User: The target is MOCS2A from Neoheterodontei, possibly just one domain of it.

Target sequence: MGELVKITVLFFAKSRELVGNKSSELEVKSDVRPTDLLQSIISKHNSLQILSGSLLLSINEDYVDINSEEIVSLKSGDTVAVIPPISGG

Starting nanobody, numbered sequentially: QVQLQESGGGSVQAGGSLRLSCVASGSSFRIYFMDWYRQAPGKQRELVAGISSRGGTIYGDFVKGRFTISRDNAKNTVYLQMDSLKPEDTAVYYCAARVLTPDNDIPLYWGHGTQVTVSS

Backbone model:
């Protein structure tokens, strides 16, 4: 059984412009690879696809290596930030 | 409100090492995400490395294990250890600080930059 948790996704800079909102809510599996988490976010917010490969990710104010194969554990109420690099506008 | 000052740049031959420092003045260093960016002539600034308020680190793809970012909250300082330097690493390196909040765009503070020159 894949447990679903409700997270808040925050958008900054170019990602905020592309999504048109400062935040959104998303239900995701509680145990995910960072790359799968990012793909879930992009799937809900297709406009972010143009930044794919350059986006930075943080969970609860901690940077996460998107290329890590380690599973992250999420819980409802967690905050995930989608952060474009500053000069990667 | 926050001022950033880089140091440790200079000239080195390929294969050499440099350690950059960025000292922050102002309040609340512990909550900032601290990043290093670089800009070579004719190119846009690009992310080199970042370290979050909680210590997680990220690196630009070109780093390939050659650089290490770290922070010392007691000294309000972030470091970039650069090893195995290549001529392509020649650039002005900038320290940047930001806070990620849900309410507004990130307040972004930049240092003045420190030159790194790697000769072949």
């Amino acid at each position: 059984m894949g447990e679903l948790v409700k997270i808040t996704v925050l958008f900054f800079a170019k990602s905020r412009e592309l999504v048109g909102n400062k935040s959104s809510e998303l239900e995701v599996k509680s145990d995910v690879r960072p790359t799968d988490l990012l793909q879930s976010i992009i799937s809900k917010h297709n406009s972010l696809q143009i930044l794919s490969g350059s986006l930075l990710l943080s969970i609860n104010e901690d940077y996460v290596d998107i290329n890590s194969e380690e599973i992250v554990s999420l819980k409802s109420g967690d905050t995930v930030a989608v952060i474009p690099p500053i000069s990667g506008g | 409100q926050v001022q950033l000052q880089e140091s440790g740049g200079g000239s080195v031959q390929a294969g050499g090492s440099l350690r950059l420092s960025c000292v922050a003045s102002g309040s609340s260093f512990r909550i900032y995400f601290m990043d290093w960016y670089r800009q070579a002539p004719g190119k846009q600034r690009e992310l080199v490395a970042g370290i979050s308020s909680r210590g997680g680190t990220i690196y630009g793809d070109f780093v390939k294990g050659r650089f290490t970012i770290s922070r010392d909250n007691a000294k309000n300082t972030v470091y970039l250890q650069m090893d195995s330097l290549k001529p392509e690493d020649t650039a002005v390196y900038y320290c940047a600080a930001r806070v990620l909040t849900p309410d507004n765009d990130i307040p972004l503070y930049w240092g003045h930059g420190t030159q790194v020159t790697v000769s072949s």

Expert: All the structures, and every verdict on whether binding rises, falls or holds, are computed rather than measured.

User: The binder's Phe33 rests against the target's Ser58, Glu61 and Tyr63, and its Leu108 against target Ile86. Is binding gained or reduced with F33Y+L108N?

Expert: Gained, by prediction, so this becomes the current lead. Tyr33 keeps the ring's contacts and adds a hydrogen bond to target Ser58, while Asn108 still meets Ile86. The added hydroxyl plausibly helps, though neither substitution is tried alone.

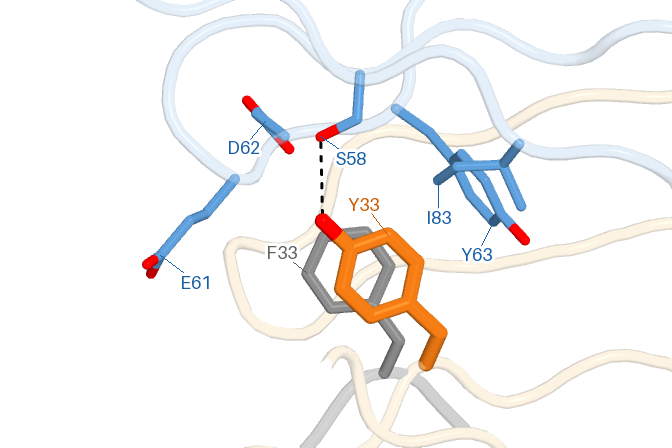
F33Y near target Ser58, Glu61 and Tyr63, with the old side chain gray, the new one orange and target residues blue. Dashes in these pictures mark polar contacts in a single prediction; the discussion ignores those that don't recur across predictions.

User: Binder Gly50 grazes target Tyr63, and binder Ser52 hydrogen-bonds to Asp62 and the Tyr63 backbone. Would the G50N+S52T variant bind less well than the current lead?

Expert: Yes, far less well in the prediction, and the lead stays. No reliable binding arrangement emerges. Both substitutions add bulk in CDR2, which may crowd its fit against Tyr63.

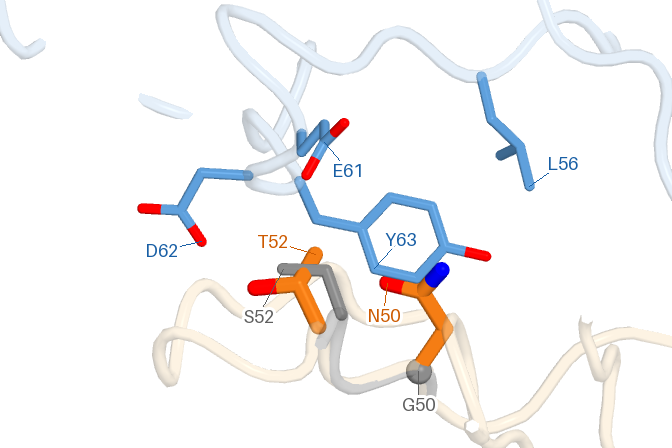
G50N+S52T laid onto the earlier pose, beside target Asp62 and Tyr63.

User: What would you expect from S53T+I58S? Binder Ser53 brushes target Glu61, and binder Ile58 lies against Leu56, Tyr63 and Asp65.

Expert: Probably much weaker binding, with no dependable placement on the target. Serine is small and polar, so it likely cannot replace isoleucine's hydrophobic cover over Leu56 and Tyr63, although Thr53 may contribute.

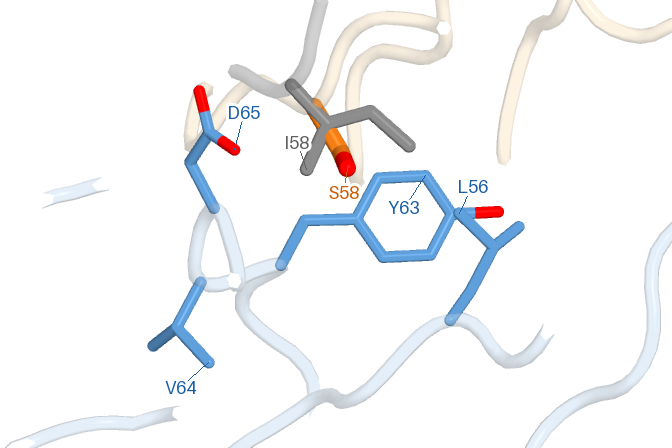
I58S near target Leu56, Tyr63 and Asp65.

User: Binder Thr57 lightly touches target Tyr63 and Asp65, while binder Arg98 hydrogen-bonds to the Pro84 backbone and contacts Ile86. Evaluate T57D+R98G against the current lead.

Expert: It probably underperforms. Asp57 only grazes Tyr63, and Gly98 has no lasting contact. Binder Arg30 and Tyr32 pick up target contacts, including Glu61, but Tyr33 loses Ser58 and Leu100 loses Ile83. Removing arginine's long reach may let the binder shift.

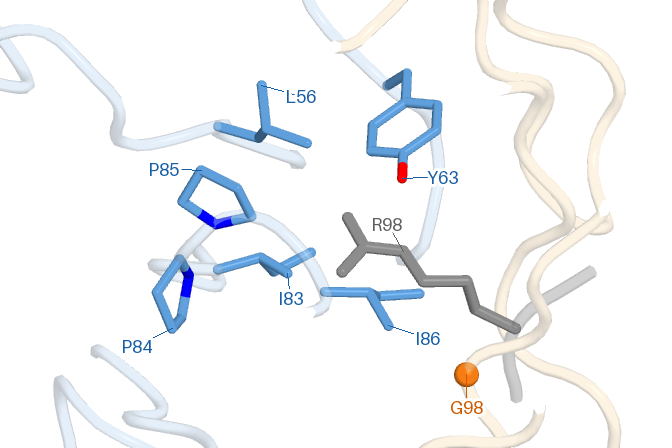
R98G near target Pro84 and Ile86.

User: In the binder's CDR3, Pro102 skims target Lys22, and Ile106 sits against Phe12 and Ala13. Does P102S+I106A gain or reduce binding?

Expert: A gain is predicted, and both substitutions carry forward. Ser102 now meets target Leu10, while Ala106 makes no persistent contact. Replacing rigid proline might let the loop settle differently, but the contacts alone don't explain the gain.

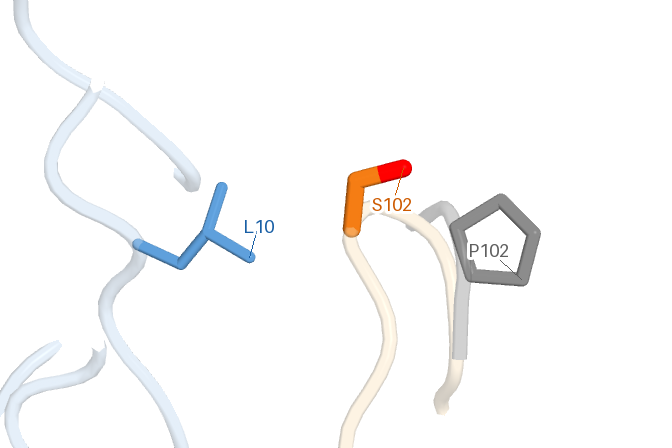
P102S near target Leu10, with the old binder laid onto the new pose.

User: Binder Asp35 hydrogen-bonds to target Tyr63, and the backbone of binder Gly56 to Asp62. Would D35R+G56N bind less well than the current lead?

Expert: Yes, much less well as modelled, with no trustworthy pose. Arginine puts a long, positive side chain in place of a short hydrogen-bond acceptor, and losing glycine may strain the CDR2 turn. Either could be responsible.

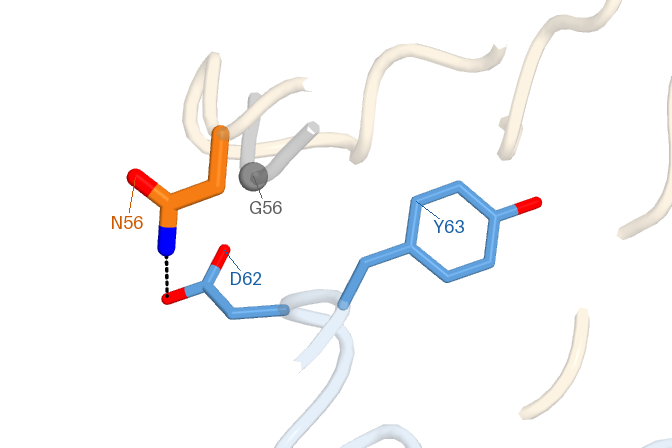
G56N beside target Asp62 and Tyr63.

User: Binder Arg54 lies along target Glu61 and Asp62, with a backbone hydrogen bond to Glu61. Binder Thr101 brushes Leu10, Phe12 and Glu61. What should R54G+T101D do to binding?

Expert: Probably weaken it. Gly54 only skims Asp62, Asp101 only skims Phe12, and binder Ser52 loses its bond to the Glu61 backbone, though minor contacts form elsewhere. Removing a positive charge and adding a negative one likely suits this acidic patch poorly.

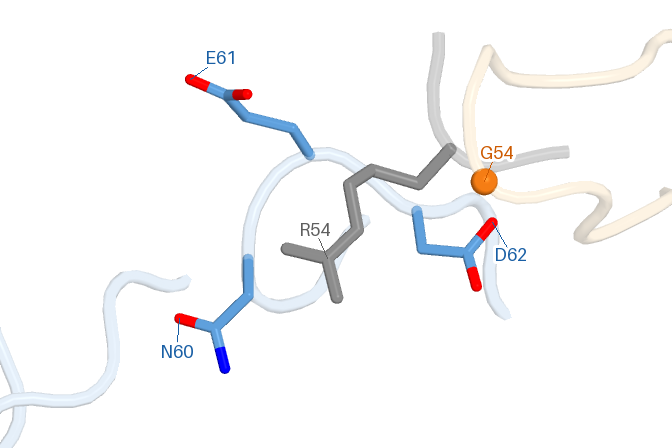
R54G near target Asn60, Glu61 and Asp62.

User: Binder Ile31 has no lasting target contact, and Ile51 just brushes target Tyr63. How does I31N+I51A compare with the current lead?

Expert: It probably outperforms the lead, and so replaces it. Neither position gains a contact, but binder Asp35 now presses against Tyr63, Ile58 meets Asp65, and the Tyr59 backbone hydrogen-bonds to Asp65. Binder Ser52 and Arg54 give up bonds to the Glu61 backbone. The benefit seems indirect, perhaps from CDR2 reseating.

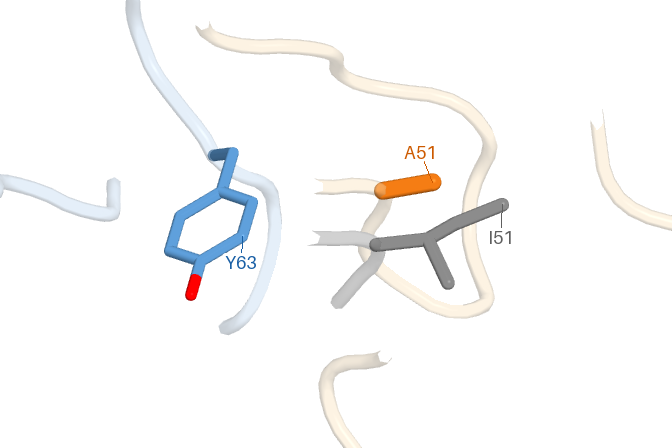
I51A near target Tyr63.

User: Binder Ile58 covers target Leu56, Tyr63 and Asp65, and binder Leu100 covers Phe12 and Ile83. Is binding gained or reduced with I58Y+L100Y?

Expert: Sharply reduced, by prediction, with no convincing complex. Both sites hold medium-sized aliphatic side chains, and a tyrosine ring may be too bulky for one or both.

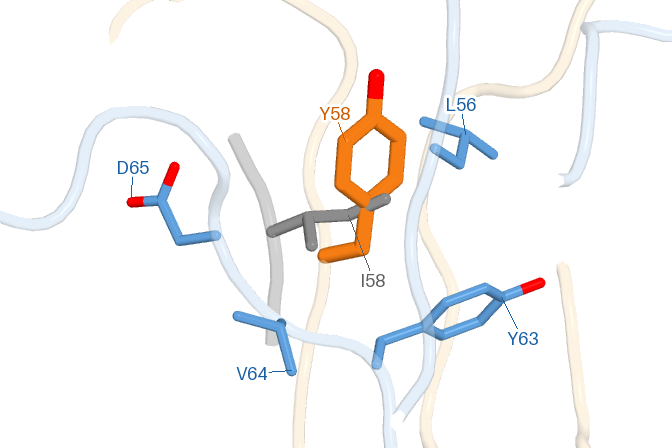
I58Y near target Leu56, Tyr63 and Asp65.

User: Binder Asn104 hydrogen-bonds to the backbones of target Phe11, Ala13 and Lys22, bonds to Arg16 and rests against Phe12. Binder Gly50 grazes Tyr63. Would G50L+N104P bind less well than the current lead?

Expert: Yes, far less well is the expectation, and the pose becomes uncertain. Proline lacks both a side-chain amide and a backbone NH, so it could hardly sustain that network. Leu50 may also crowd Tyr63.

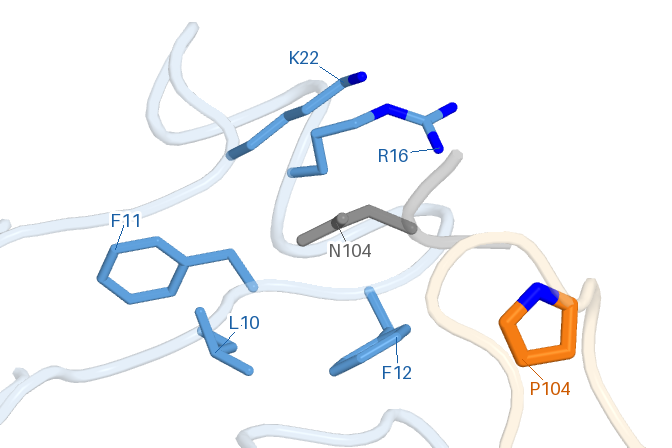
N104P laid onto the earlier pose, near target Phe11, Phe12, Arg16 and Lys22.

User: What do you expect from G50N+I58T, at the binder glycine beside target Tyr63 and the isoleucine over Leu56, Tyr63 and Asp65?

Expert: Probably a large loss of binding, without a reliable pose. Threonine keeps isoleucine's branching but offers less hydrophobic surface. Asn50 also appeared in the second round's unplaced variant, so it remains just as suspect.

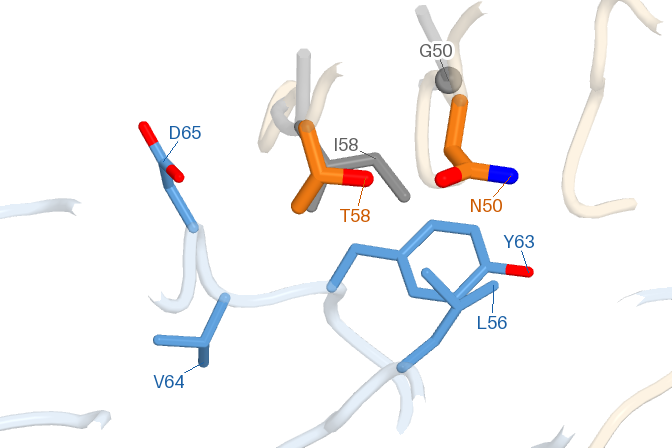
G50N+I58T near target Leu56, Tyr63 and Asp65.

User: Binder Ser102 skims target Lys22, and binder Asp105 skims Phe12, Ala13 and Arg16. Evaluate S102A+D105N against the current lead.

Expert: It probably falls far short. Ala102 contacts Leu10, and Asn105 bonds to the Ala13 backbone and meets Arg16. However, binder Tyr59, Asp103 and Asn104 lose hydrogen bonds to Asp65, Arg16 and Phe11, respectively. Removing a negative charge near Arg16 may unsettle the loop.

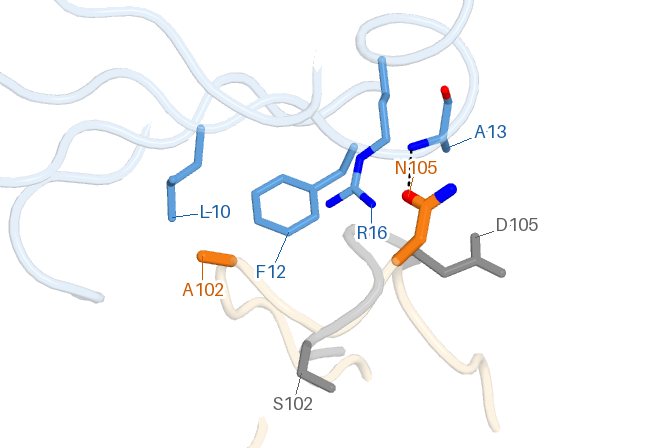
S102A+D105N near target Leu10, Phe12, Ala13 and Arg16.

User: Binder Ala51 brushes target Tyr63, and binder Asn108 rests on Ile86. Is binding gained or reduced with A51T+N108D?

Expert: Greatly reduced, according to the prediction. Both positions keep their contacts, but CDR2 gains bonds to target Glu61 while losing Asn60 and Asp65. A branched residue at 51 may undo the earlier reseating, and a charge beside hydrophobic Ile86 could be costly too.

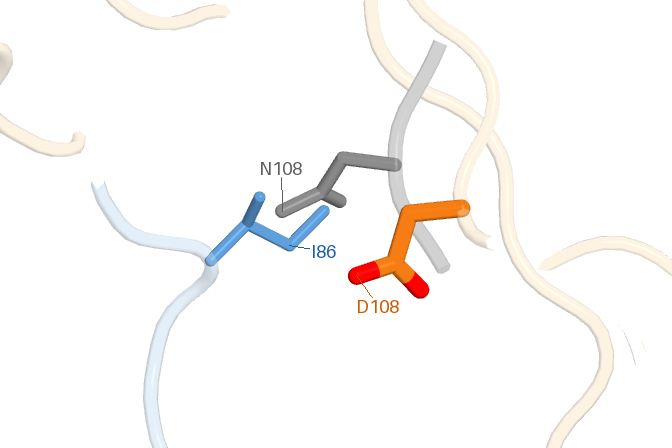
N108D beside target Ile86.

User: Binder Gly50 sits by target Tyr63, and the Tyr59 backbone bonds to target Asp65. Would G50S+Y59I bind less well than the current lead?

Expert: Yes, it is predicted to bind far less well, with no credible pose. Asparagine, leucine and now serine at 50 all accompany this result, suggesting there is no room for a side chain, though each comes with a second substitution.

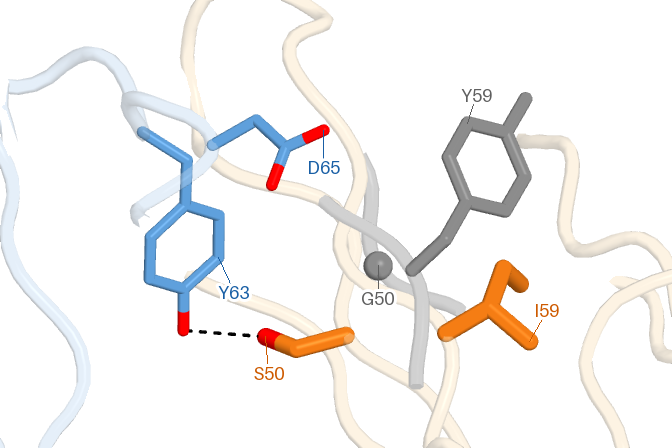
G50S+Y59I near target Tyr63 and Asp65.

User: Binder Arg98 contacts target Ile83 and bonds to the Pro84 backbone, and binder Leu100 covers Phe12 and Ile83. What would R98I+L100V do to binding?

Expert: Probably weaken it greatly. Val100 keeps both partners, but Ile98 contacts only Ile86 and has no side-chain donor for Pro84. The binder also loses its hold on target Asp65 and Asn67. As with Gly98, the missing arginine bond is a plausible cause.

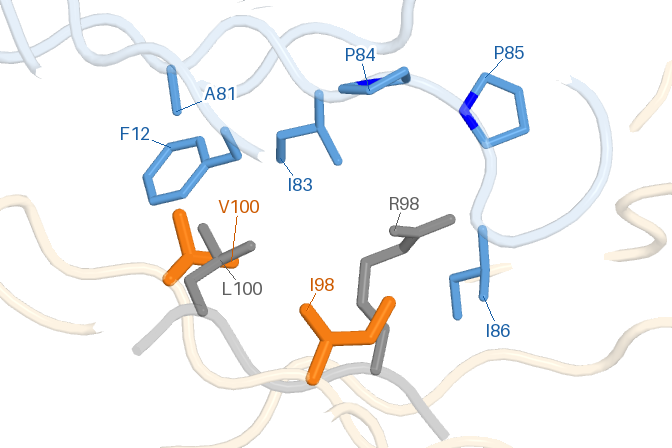
R98I+L100V near target Phe12, Ile83, Pro84 and Ile86.

User: Binder Tyr59 and Asp103 bond through their backbones to target Asp65 and Arg16, respectively. How does Y59A+D103N compare with the current lead?

Expert: It probably underperforms. Ala59 has no stable contact, Asn103 merely grazes Lys22, and binder Asn104 loses its bond to Phe11. The original side chains may help position their backbones, with aspartate's charge also suiting the basic Arg16 and Lys22.

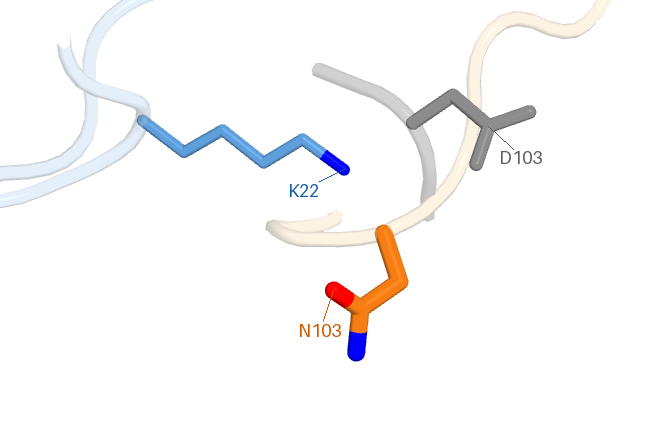
D103N near target Lys22.

User: Binder Ile58 lies on target Leu56, Tyr63 and Asp65, and binder Asn104 bonds to Phe11, Ala13, Arg16 and Lys22. Is binding gained or reduced with I58L+N104D?

Expert: Heavily reduced, as computed. Leu58 retains all three partners, whereas Asp104 only brushes Arg16, and binder Asp103 loses its bond there. This points to position 104: aspartate resembles asparagine in shape, but its side chain cannot donate hydrogen bonds to backbone carbonyls.

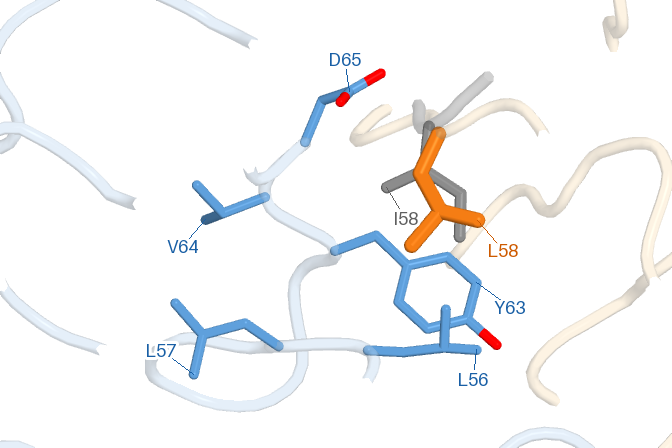
I58L near target Leu56, Tyr63 and Asp65.

User: Which design is best overall?

Expert: The lead from round eight, carrying I31N+F33Y+I51A+P102S+I106A+L108N. It is predicted to bind far better than the starting nanobody, with a confidently modelled interface.

Final sequence: QVQLQESGGGSVQAGGSLRLSCVASGSSFRNYYMDWYRQAPGKQRELVAGASSRGGTIYGDFVKGRFTISRDNAKNTVYLQMDSLKPEDTAVYYCAARVLTSDNDAPNYWGHGTQVTVSS

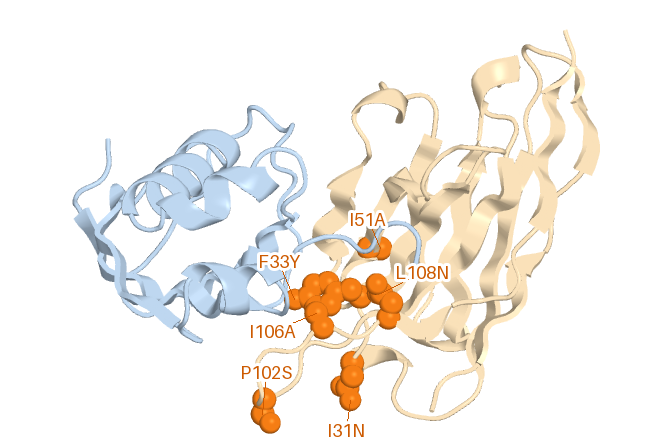
The final complex, with the target pale blue, the binder pale orange and side chains that differ from the start as orange spheres.

User: What does this target want from a binder?

Expert: Because substitutions come in pairs, individual preferences are inferences. Around target Tyr63, the predictions favor a close fit: binder Tyr33 bonding to Ser58, Asp35 to Tyr63, small Ser52 and Gly56 at Asp62, and positive Arg54 pairing with Glu61. They also favor glycine at 50, alanine at 51, an aliphatic residue at 58 over target Leu56, and Tyr59 with its backbone at Asp65.

In CDR3, they favor Arg98 reaching the target's Pro84 backbone, Leu100 covering Phe12 and Ile83, and Asn104 bonding to the backbone around Phe11, flanked by acidic Asp103 and Asp105 near Arg16. Binder Tyr37, neutral Asn108 and Trp110 surround target Ile86.

The predictions argue against any side chain at binder position 50, small polar or aromatic residues at 58, losing either interface arginine or the amide at 104, and negative charge beside target Ile86.